The target is a cyclic nucleotide-binding domain-containing protein from Paenibacillus, possibly just one domain of it: MTHRWEAIFTKLQQISPIPEEEEQAFKRLVVYKSIAKNSHFIQEGEQADSIGICVSGLFRLYYTTPDGVEFNKSFCAKNDFIAAYSSLLENVPAYFSIQALMDSELMIIPFKDFQSLYDRHICWERLGRALIEQLYVKKRKVRARAAFSVR

The starting design is a 70-residue helical minibinder: DDEEFKKYKEVIEENAKPDREFLVFFNLIKKLYKKGLVDKDQFKELMKILKRKFPSKAKELDELEKEVLQ

Modelled complex:
Amino acid sequence: MTHRWEAIFTKLQQISPIPEEEEQAFKRLVVYKSIAKNSHFIQEGEQADSIGICVSGLFRLYYTTPDGVEFNKSFCAKNDFIAAYSSLLENVPAYFSIQALMDSELMIIPFKDFQSLYDRHICWERLGRALIEQLYVKKRKVRARAAFSVR
Amino acid sequence: DDEEFKKYKEVIEENAKPDREFLVFFNLIKKLYKKGLVDKDQFKELMKILKRKFPSKAKELDELEKEVLQ
Repeated sequence: MTHRWEAIFTKLQQISPIPEEEEQAFKRLVVYKSIAKNSHFIQEGEQADSIGICVSGLFRLYYTTPDGVEFNKSFCAKNDFIAAYSSLLENVPAYFSIQALMDSELMIIPFKDFQSLYDRHICWERLGRALIEQLYVKKRKVRARAAFSVR
Repeated sequence: DDEEFKKYKEVIEENAKPDREFLVFFNLIKKLYKKGLVDKDQFKELMKILKRKFPSKAKELDELEKEVLQ
């Protein structure tokens, strides 16, 4: 646990410098969770309420057509953030499922708790903005305009 | 480590379908390499599996592999 925390937190520090007091505040809000192979972090149609960070394992983001055909959209591996961001930000059902492809371990924080950190210190706002920008830059086909218009 | 690498191979073998997903799985393999979760030799081994799953795309995958390793 301690070594896994240090590795993940070091990655967060590279994105946004986080004071020790803020590290402890974040640590108190995080819950570790094991997810078995084939189990879901979120299923299409569900309301998202949490953000995850992949501690170990591998996840896919996918959707299913009415005919039951699955299409893989992307993957999350160790140290990636795992979230249905449109569901969290817009309070709408998730458009994709997020499923473990092997036994996996997550750090999970309720989205409201993560947002409460914004009032504590600017480092959290910087972290949140950087992650959203990285996500939209990677998916810039249809979404490039939307990523640049978010404030 | 070797145990996680065996699991990454298994995921690609079980989930890559021949007819429509070669780029999605290439991007997975690239991500694993760039994050340091697999080394260069392991990356090449995963690419061999992917080329076997998508033989009509093997030439394109060869070019993509070279771009990653530059």

The site is a patch of target strands and loops, with hydrophobic L58, F75, L101 and M102 among polar residues such as K37, N72 and D80. The binder's first helix lies against target L58, L101 and M102, while its second runs past target N72 and F75 toward D80. All structures and effects described here are computed from models of the interface, and none is measured. Each round mutates the parent, meaning the best binder so far.

Round 1 makes F25Y+L28V in the second helix, and computed binding drops sharply. In the parent, both residues rest on target F75, and L28 also meets target L58. The variant has no reliable placement on the target. An added hydroxyl and a shorter side chain could each spoil this hydrophobic fit, but their effects cannot be separated.

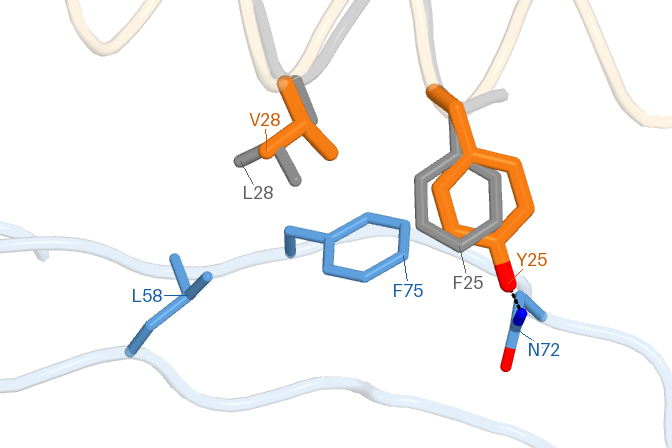
F25Y+L28V beside target L58, N72 and F75, with old side chains in gray, new ones in orange and target residues in blue. Each close-up shows one of several predicted models, with close polar atoms joined by dashes; a bond that most other predictions lack is treated as absent in the text.

Round 2 tries F25H alone. The predicted effect is negative. Histidine still lies against target F75, so the loss probably reflects the quality of that contact: a smaller, more polar ring is a poorer partner for phenylalanine.

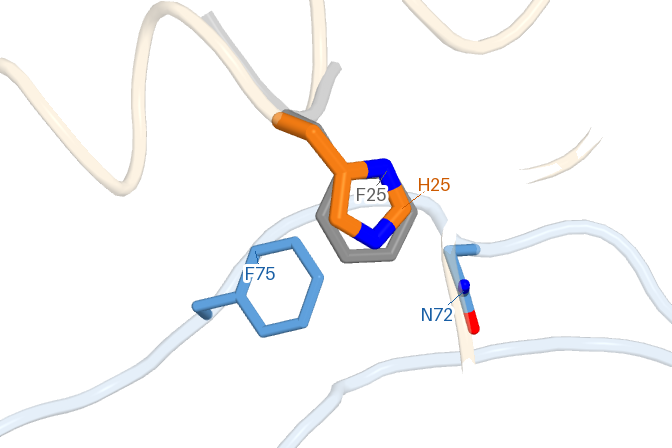
F25H next to target N72 and F75.

With K35R in round 3, predicted binding is essentially unchanged, and the parent stays. At this end of the second helix, arginine keeps lysine's hydrogen bond to the backbone of target K78 and its salt bridge to target D80. A close approach to the positive target K11 disappears, with no evident benefit.

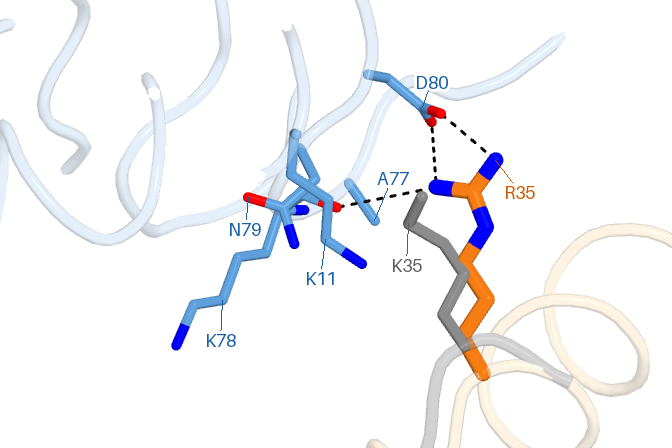
K35R among target K11, K78 and D80.

Round 4 puts V11A+N15D in the first helix, and predicted binding is greatly reduced. Binder V11 nestles against target L58 and L101, whereas N15 only grazes target N72 and L101. After mutation, the model cannot settle on a bound arrangement. Alanine may leave a hydrophobic gap, and the new charge may also be costly.

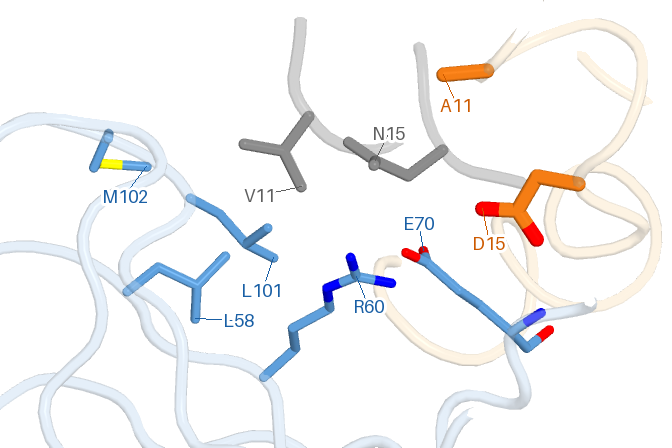
V11A+N15D laid onto the parent's pose, near target L58, R60, E70 and L101.

Round 5 brings E4D+N15Y, also in the first helix. Computed binding goes up by a large margin. Where asparagine hardly reached the surface, Y15 lies against target R60 and L101 and hydrogen-bonds to target N38. Binder position 4 merely trades a glancing contact with target S56 for one with M102. The tyrosine, with its broad ring and polar tip, is the likelier cause, although neither mutation is tested alone. Both are carried forward in the new parent.

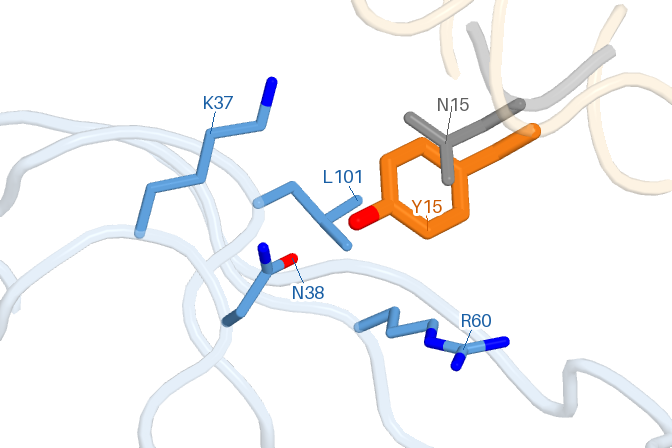
N15Y with target K37, N38, R60 and L101.

In round 6, Y8F+Y15Q has a negative predicted effect. Binder F8 keeps the tyrosine's contact with target M102. Q15 still touches target L101 but gives up N38 and R60, suggesting that a flexible amide cannot cover the same surface as the ring. The hydroxyl lost at position 8 could contribute too.

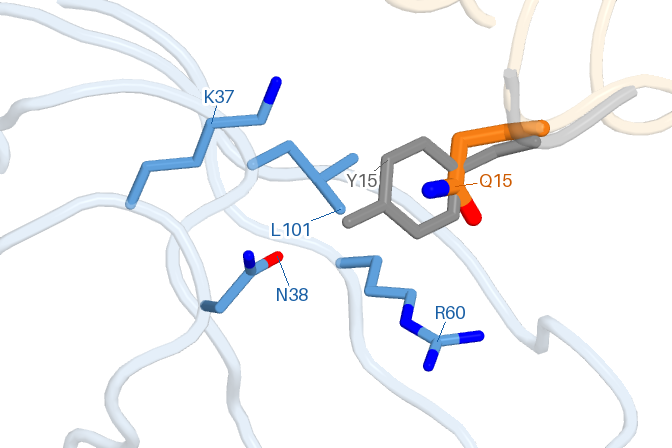
Y15Q facing target N38, R60 and L101.

Round 7 tests F25Q, and computed binding falls steeply. Glutamine only brushes target F75 and N72, where phenylalanine sat firmly on F75, and binder E21 loses a hydrogen bond to target N72. Removing the ring seems to loosen the neighboring polar contact along with the hydrophobic one.

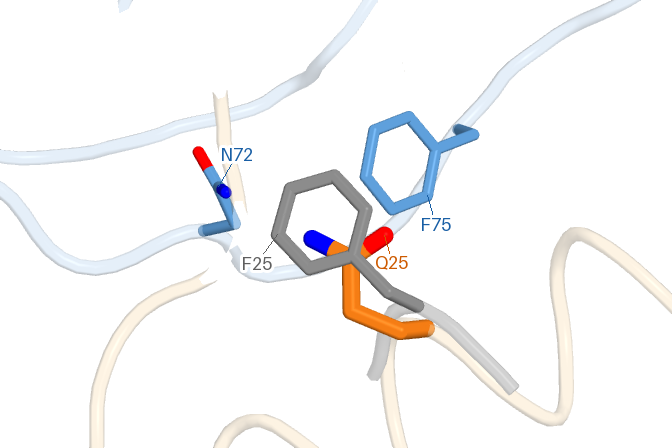
F25Q beside target N72 and F75.

Round 8 combines Y8M+L37D, with a strongly negative predicted effect. In the parent, Y8 covers target M102, and L37, in the loop after the second helix, leans on target K78. No dependable complex emerges for the variant. Aspartate near lysine might sound attractive, but lysine also has a hydrocarbon stem that leucine may suit better. Either mutation could be responsible.

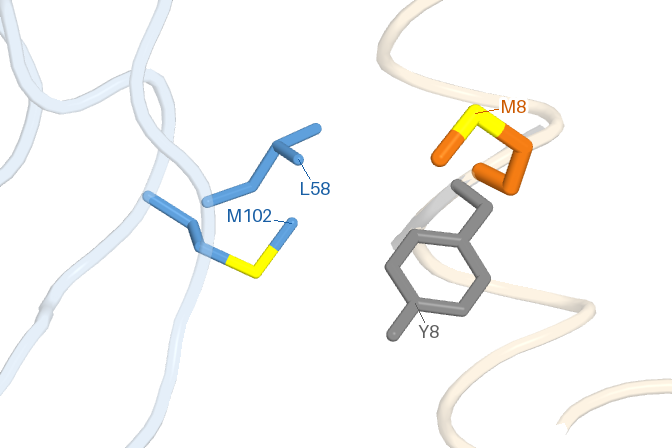
Y8M near target L58 and M102.

For K30I+K35G in round 9, predicted binding is reduced. Binder position 30 makes no lasting target contact before or after. G35 abandons the links to target K78 and D80, and binder K31 loses its hydrogen bond to the backbone of target F75. Those losses are a plausible cause, and glycine may also fray the helix end.

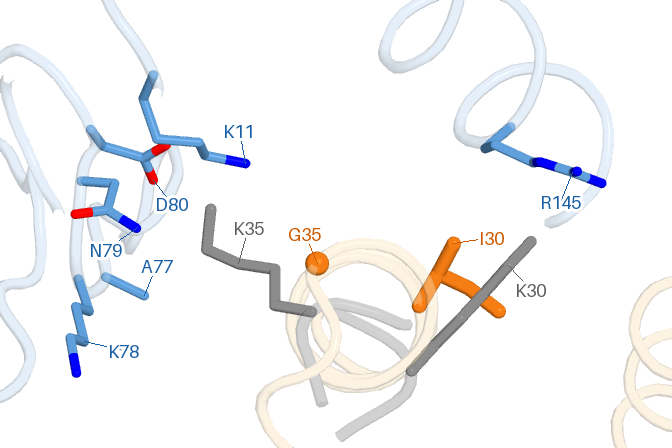
K30I+K35G with target K11, K78, D80 and R145.

Round 10 introduces Y15E+K31H, and computed binding goes down. Binder E15 retains target L101 but loses N38 and R60. In the second helix, K31 had a salt bridge to target D80 and a hydrogen bond to the F75 backbone; H31 touches and hydrogen-bonds to D80 alone. Binder K35 also lets go of the target K78 backbone. Histidine probably lacks the reach and steady charge of lysine, though both helices lose contacts here.

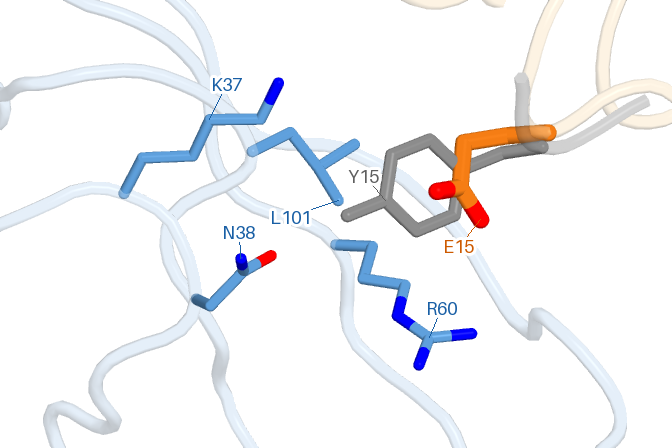
Y15E alongside target N38, R60 and L101.

Round 11 makes V11F+K35E. Predicted binding is much reduced. Binder F11 adds target F75 to valine's partners, L58 and L101, but binder Y15 comes away from target R60 and L101. E35 loses the links to target K78 and D80, and binder K31 loses its bond to the target F75 backbone. The bulky ring may displace its neighbors, while glutamate may be repelled by target D80. A local gain in contact can accompany a poorer interface overall.

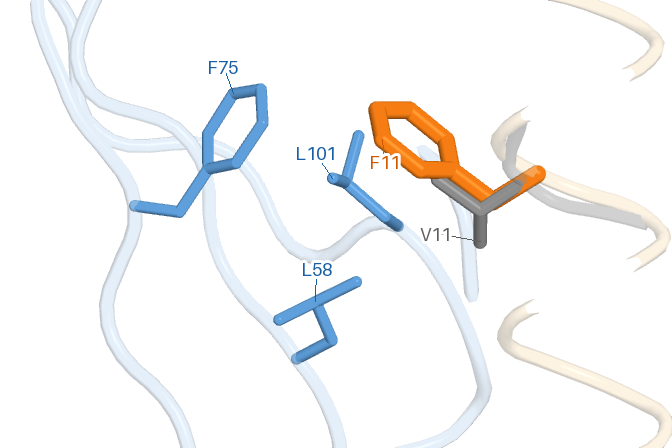
V11F with target L58, F75 and L101.

In round 12, R20F+E21L, where a loop enters the second helix, lowers computed binding. Binder R20 rested on target F71, but F20 finds no consistent partner. L21 now meets target F71, yet its side chain cannot make glutamate's hydrogen bonds to target N72. The new hydrophobic contact apparently fails to repay what the pair gives up.

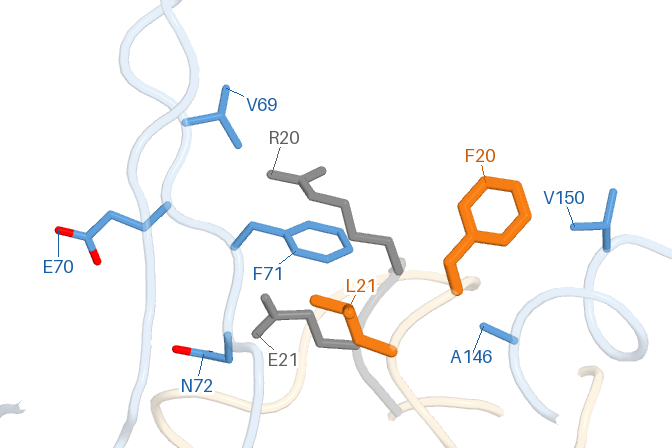
R20F+E21L near target E70, F71 and N72.

Round 13 pairs Y15L+L28N, and the predicted effect is strongly negative. The binder's position becomes too uncertain to read contacts from. Leucine lacks the ring and hydroxyl that engaged target R60, L101 and N38, while asparagine puts a polar amide where L28 met target L58 and F75. Both changes plausibly hurt.

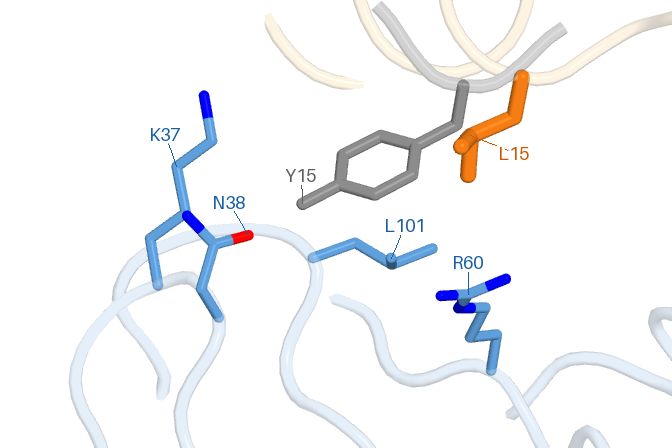
Y15L beside target N38, R60 and L101.

Round 14 tries R20H, and predicted binding is improved. Arginine lay against target F71, while histidine only skims it, so the contacts do not explain the gain. H20 is carried forward, joining D4 and Y15 in the parent.

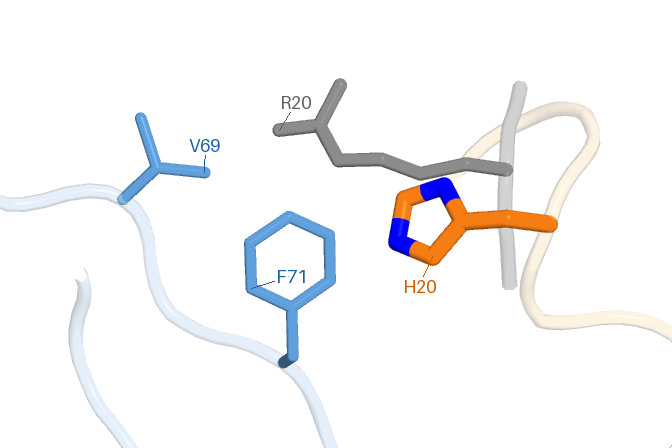
R20H next to target V69 and F71.

With F25H+E60D in round 15, computed binding goes down. Binder position 60, in the fourth helix, has no persistent target contact in either form. H25 stays on target F75 and adds a hydrogen bond to target N72, but the salt bridge from binder E14 to target K37 is lost. Given round 2, histidine is the likelier cause.

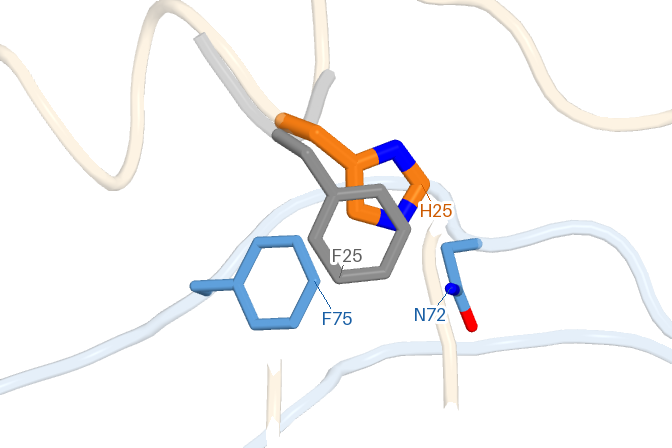
F25H, from the F25H+E60D variant, with target N72 and F75.

Round 16 makes D1S, which leaves predicted binding about the same. Neither side chain at the binder's N-terminus holds a contact with the target, consistent with the neutral result. The mutation is not kept.

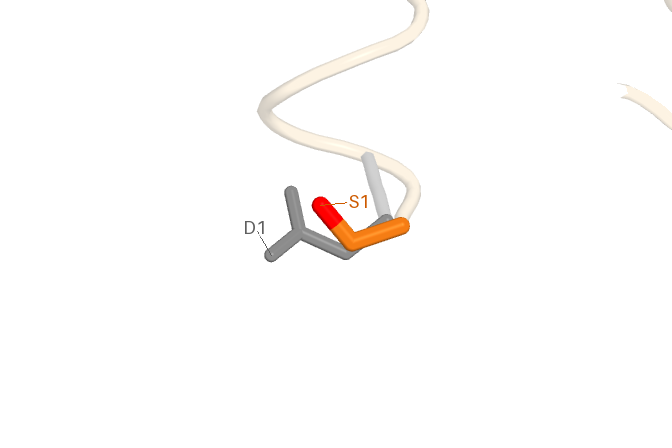
D1S, with no target residue close enough to draw.

Round 17 applies F25H alone to the current parent. Predicted binding is reduced. Histidine keeps the contact with target F75, and binder K31 settles against target D80, but binder E14 again loses its salt bridge to target K37. F25H therefore carries a penalty without E60D, probably because the polar ring suits this patch less well.

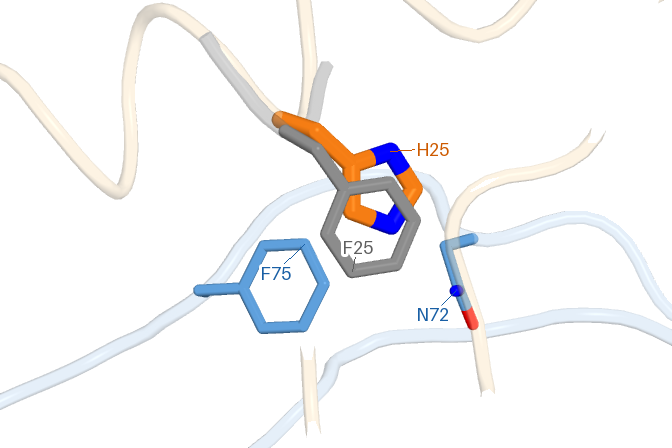
F25H as a single mutation, beside target N72 and F75.

Round 18 tests E21N+F25H, and computed binding holds roughly level, so the parent stays. Binder N21 drops glutamate's contacts with target N72, while H25 hydrogen-bonds to that residue and remains on target F75. The changes at binder E14 and K31 match round 17. E21N thus appears to offset the cost of F25H, perhaps by leaving target N72 to the histidine. The new hydrogen bond alone is not enough to explain this, since it also forms in round 15.

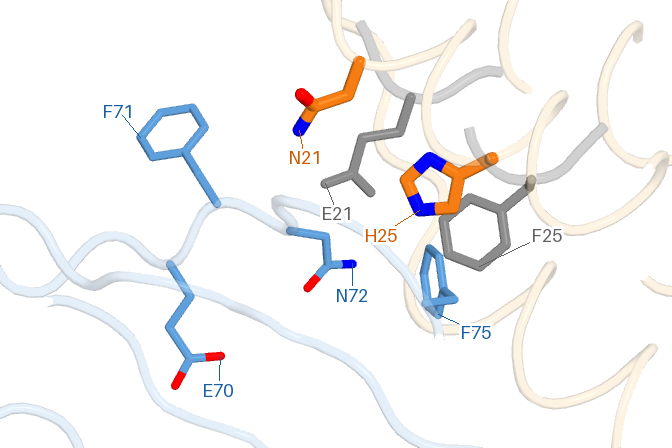
E21N+F25H with target E70, F71, N72 and F75.

Round 19 makes L28M+K31F, and predicted binding is sharply reduced. Binder M28 keeps leucine's partners, target L58 and F75. F31 rests on target A77, giving up the salt bridge to D80 and the hydrogen bond to the F75 backbone. Binder K35 is no longer close to the like charge of target K11, but that does not compensate. Losing K31's polar contacts is the most visible explanation, although methionine may also fit less well.

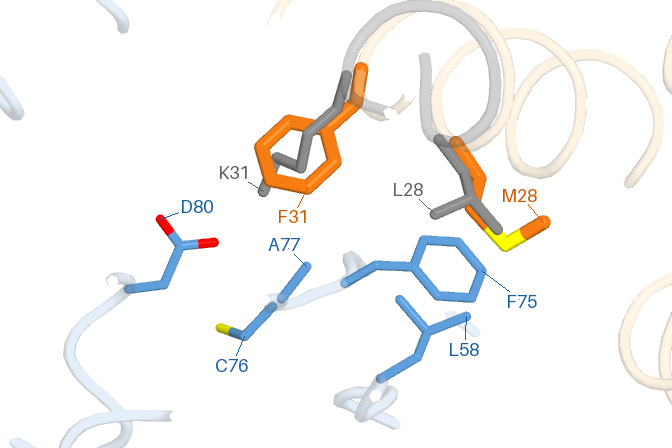
L28M+K31F among target L58, F75, A77 and D80.

The best design overall is the parent from round 14, carrying E4D+N15Y+R20H, with predicted binding greatly improved over the start and a confidently modelled interface. Its sequence is: DDEDFKKYKEVIEEYAKPDHEFLVFFNLIKKLYKKGLVDKDQFKELMKILKRKFPSKAKELDELEKEVLQ

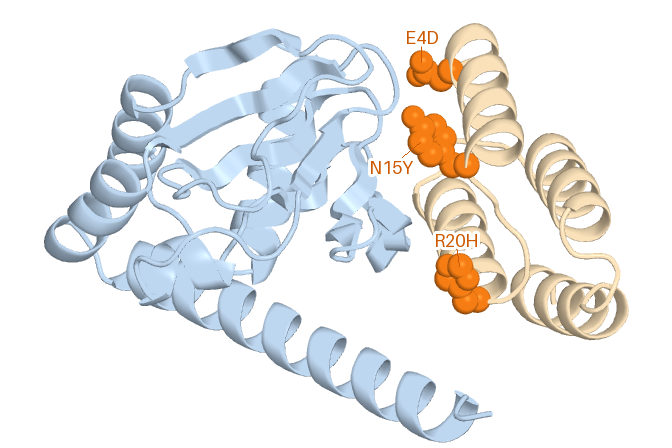
The whole final complex, with the target in pale blue, the binder in pale orange and side chains that differ from the start as orange spheres.

Against this target, the predictions favor a hydrophobic center with polar contacts around it. Binder V11, V24, F25 and L28 together cover target L58, F75 and L101, while binder K7 and Y8 rest on target M102. Phenylalanine at 25 has the most direct support, since both histidine and glutamine reduce predicted binding as single mutations. Valine at 11 and leucine at 28 look worth keeping, though they are only changed alongside other residues. The largest gain comes with tyrosine at 15, whose ring spans target R60 and L101. Its hydrogen bond to target N38 is absent from the final model, so the ring may matter more than the hydroxyl.

Around that center, the predictions favor long, positive side chains at binder positions 31 and 35, reaching target D80 and the nearby backbone; either lysine or arginine serves at 35. Binder E14 pairs with target K37, binder L37 leans on target K78, and histidine is preferred to arginine at binder position 20 for reasons the contacts do not reveal. Target N72 seems to want a hydrogen-bonding partner, supplied by binder E21 or by H25 in the company of N21. The changes to avoid, as far as the models show, are making the hydrophobic center more polar, resizing its side chains, replacing the ring at 15, and removing or reversing the positive charges that face target D80.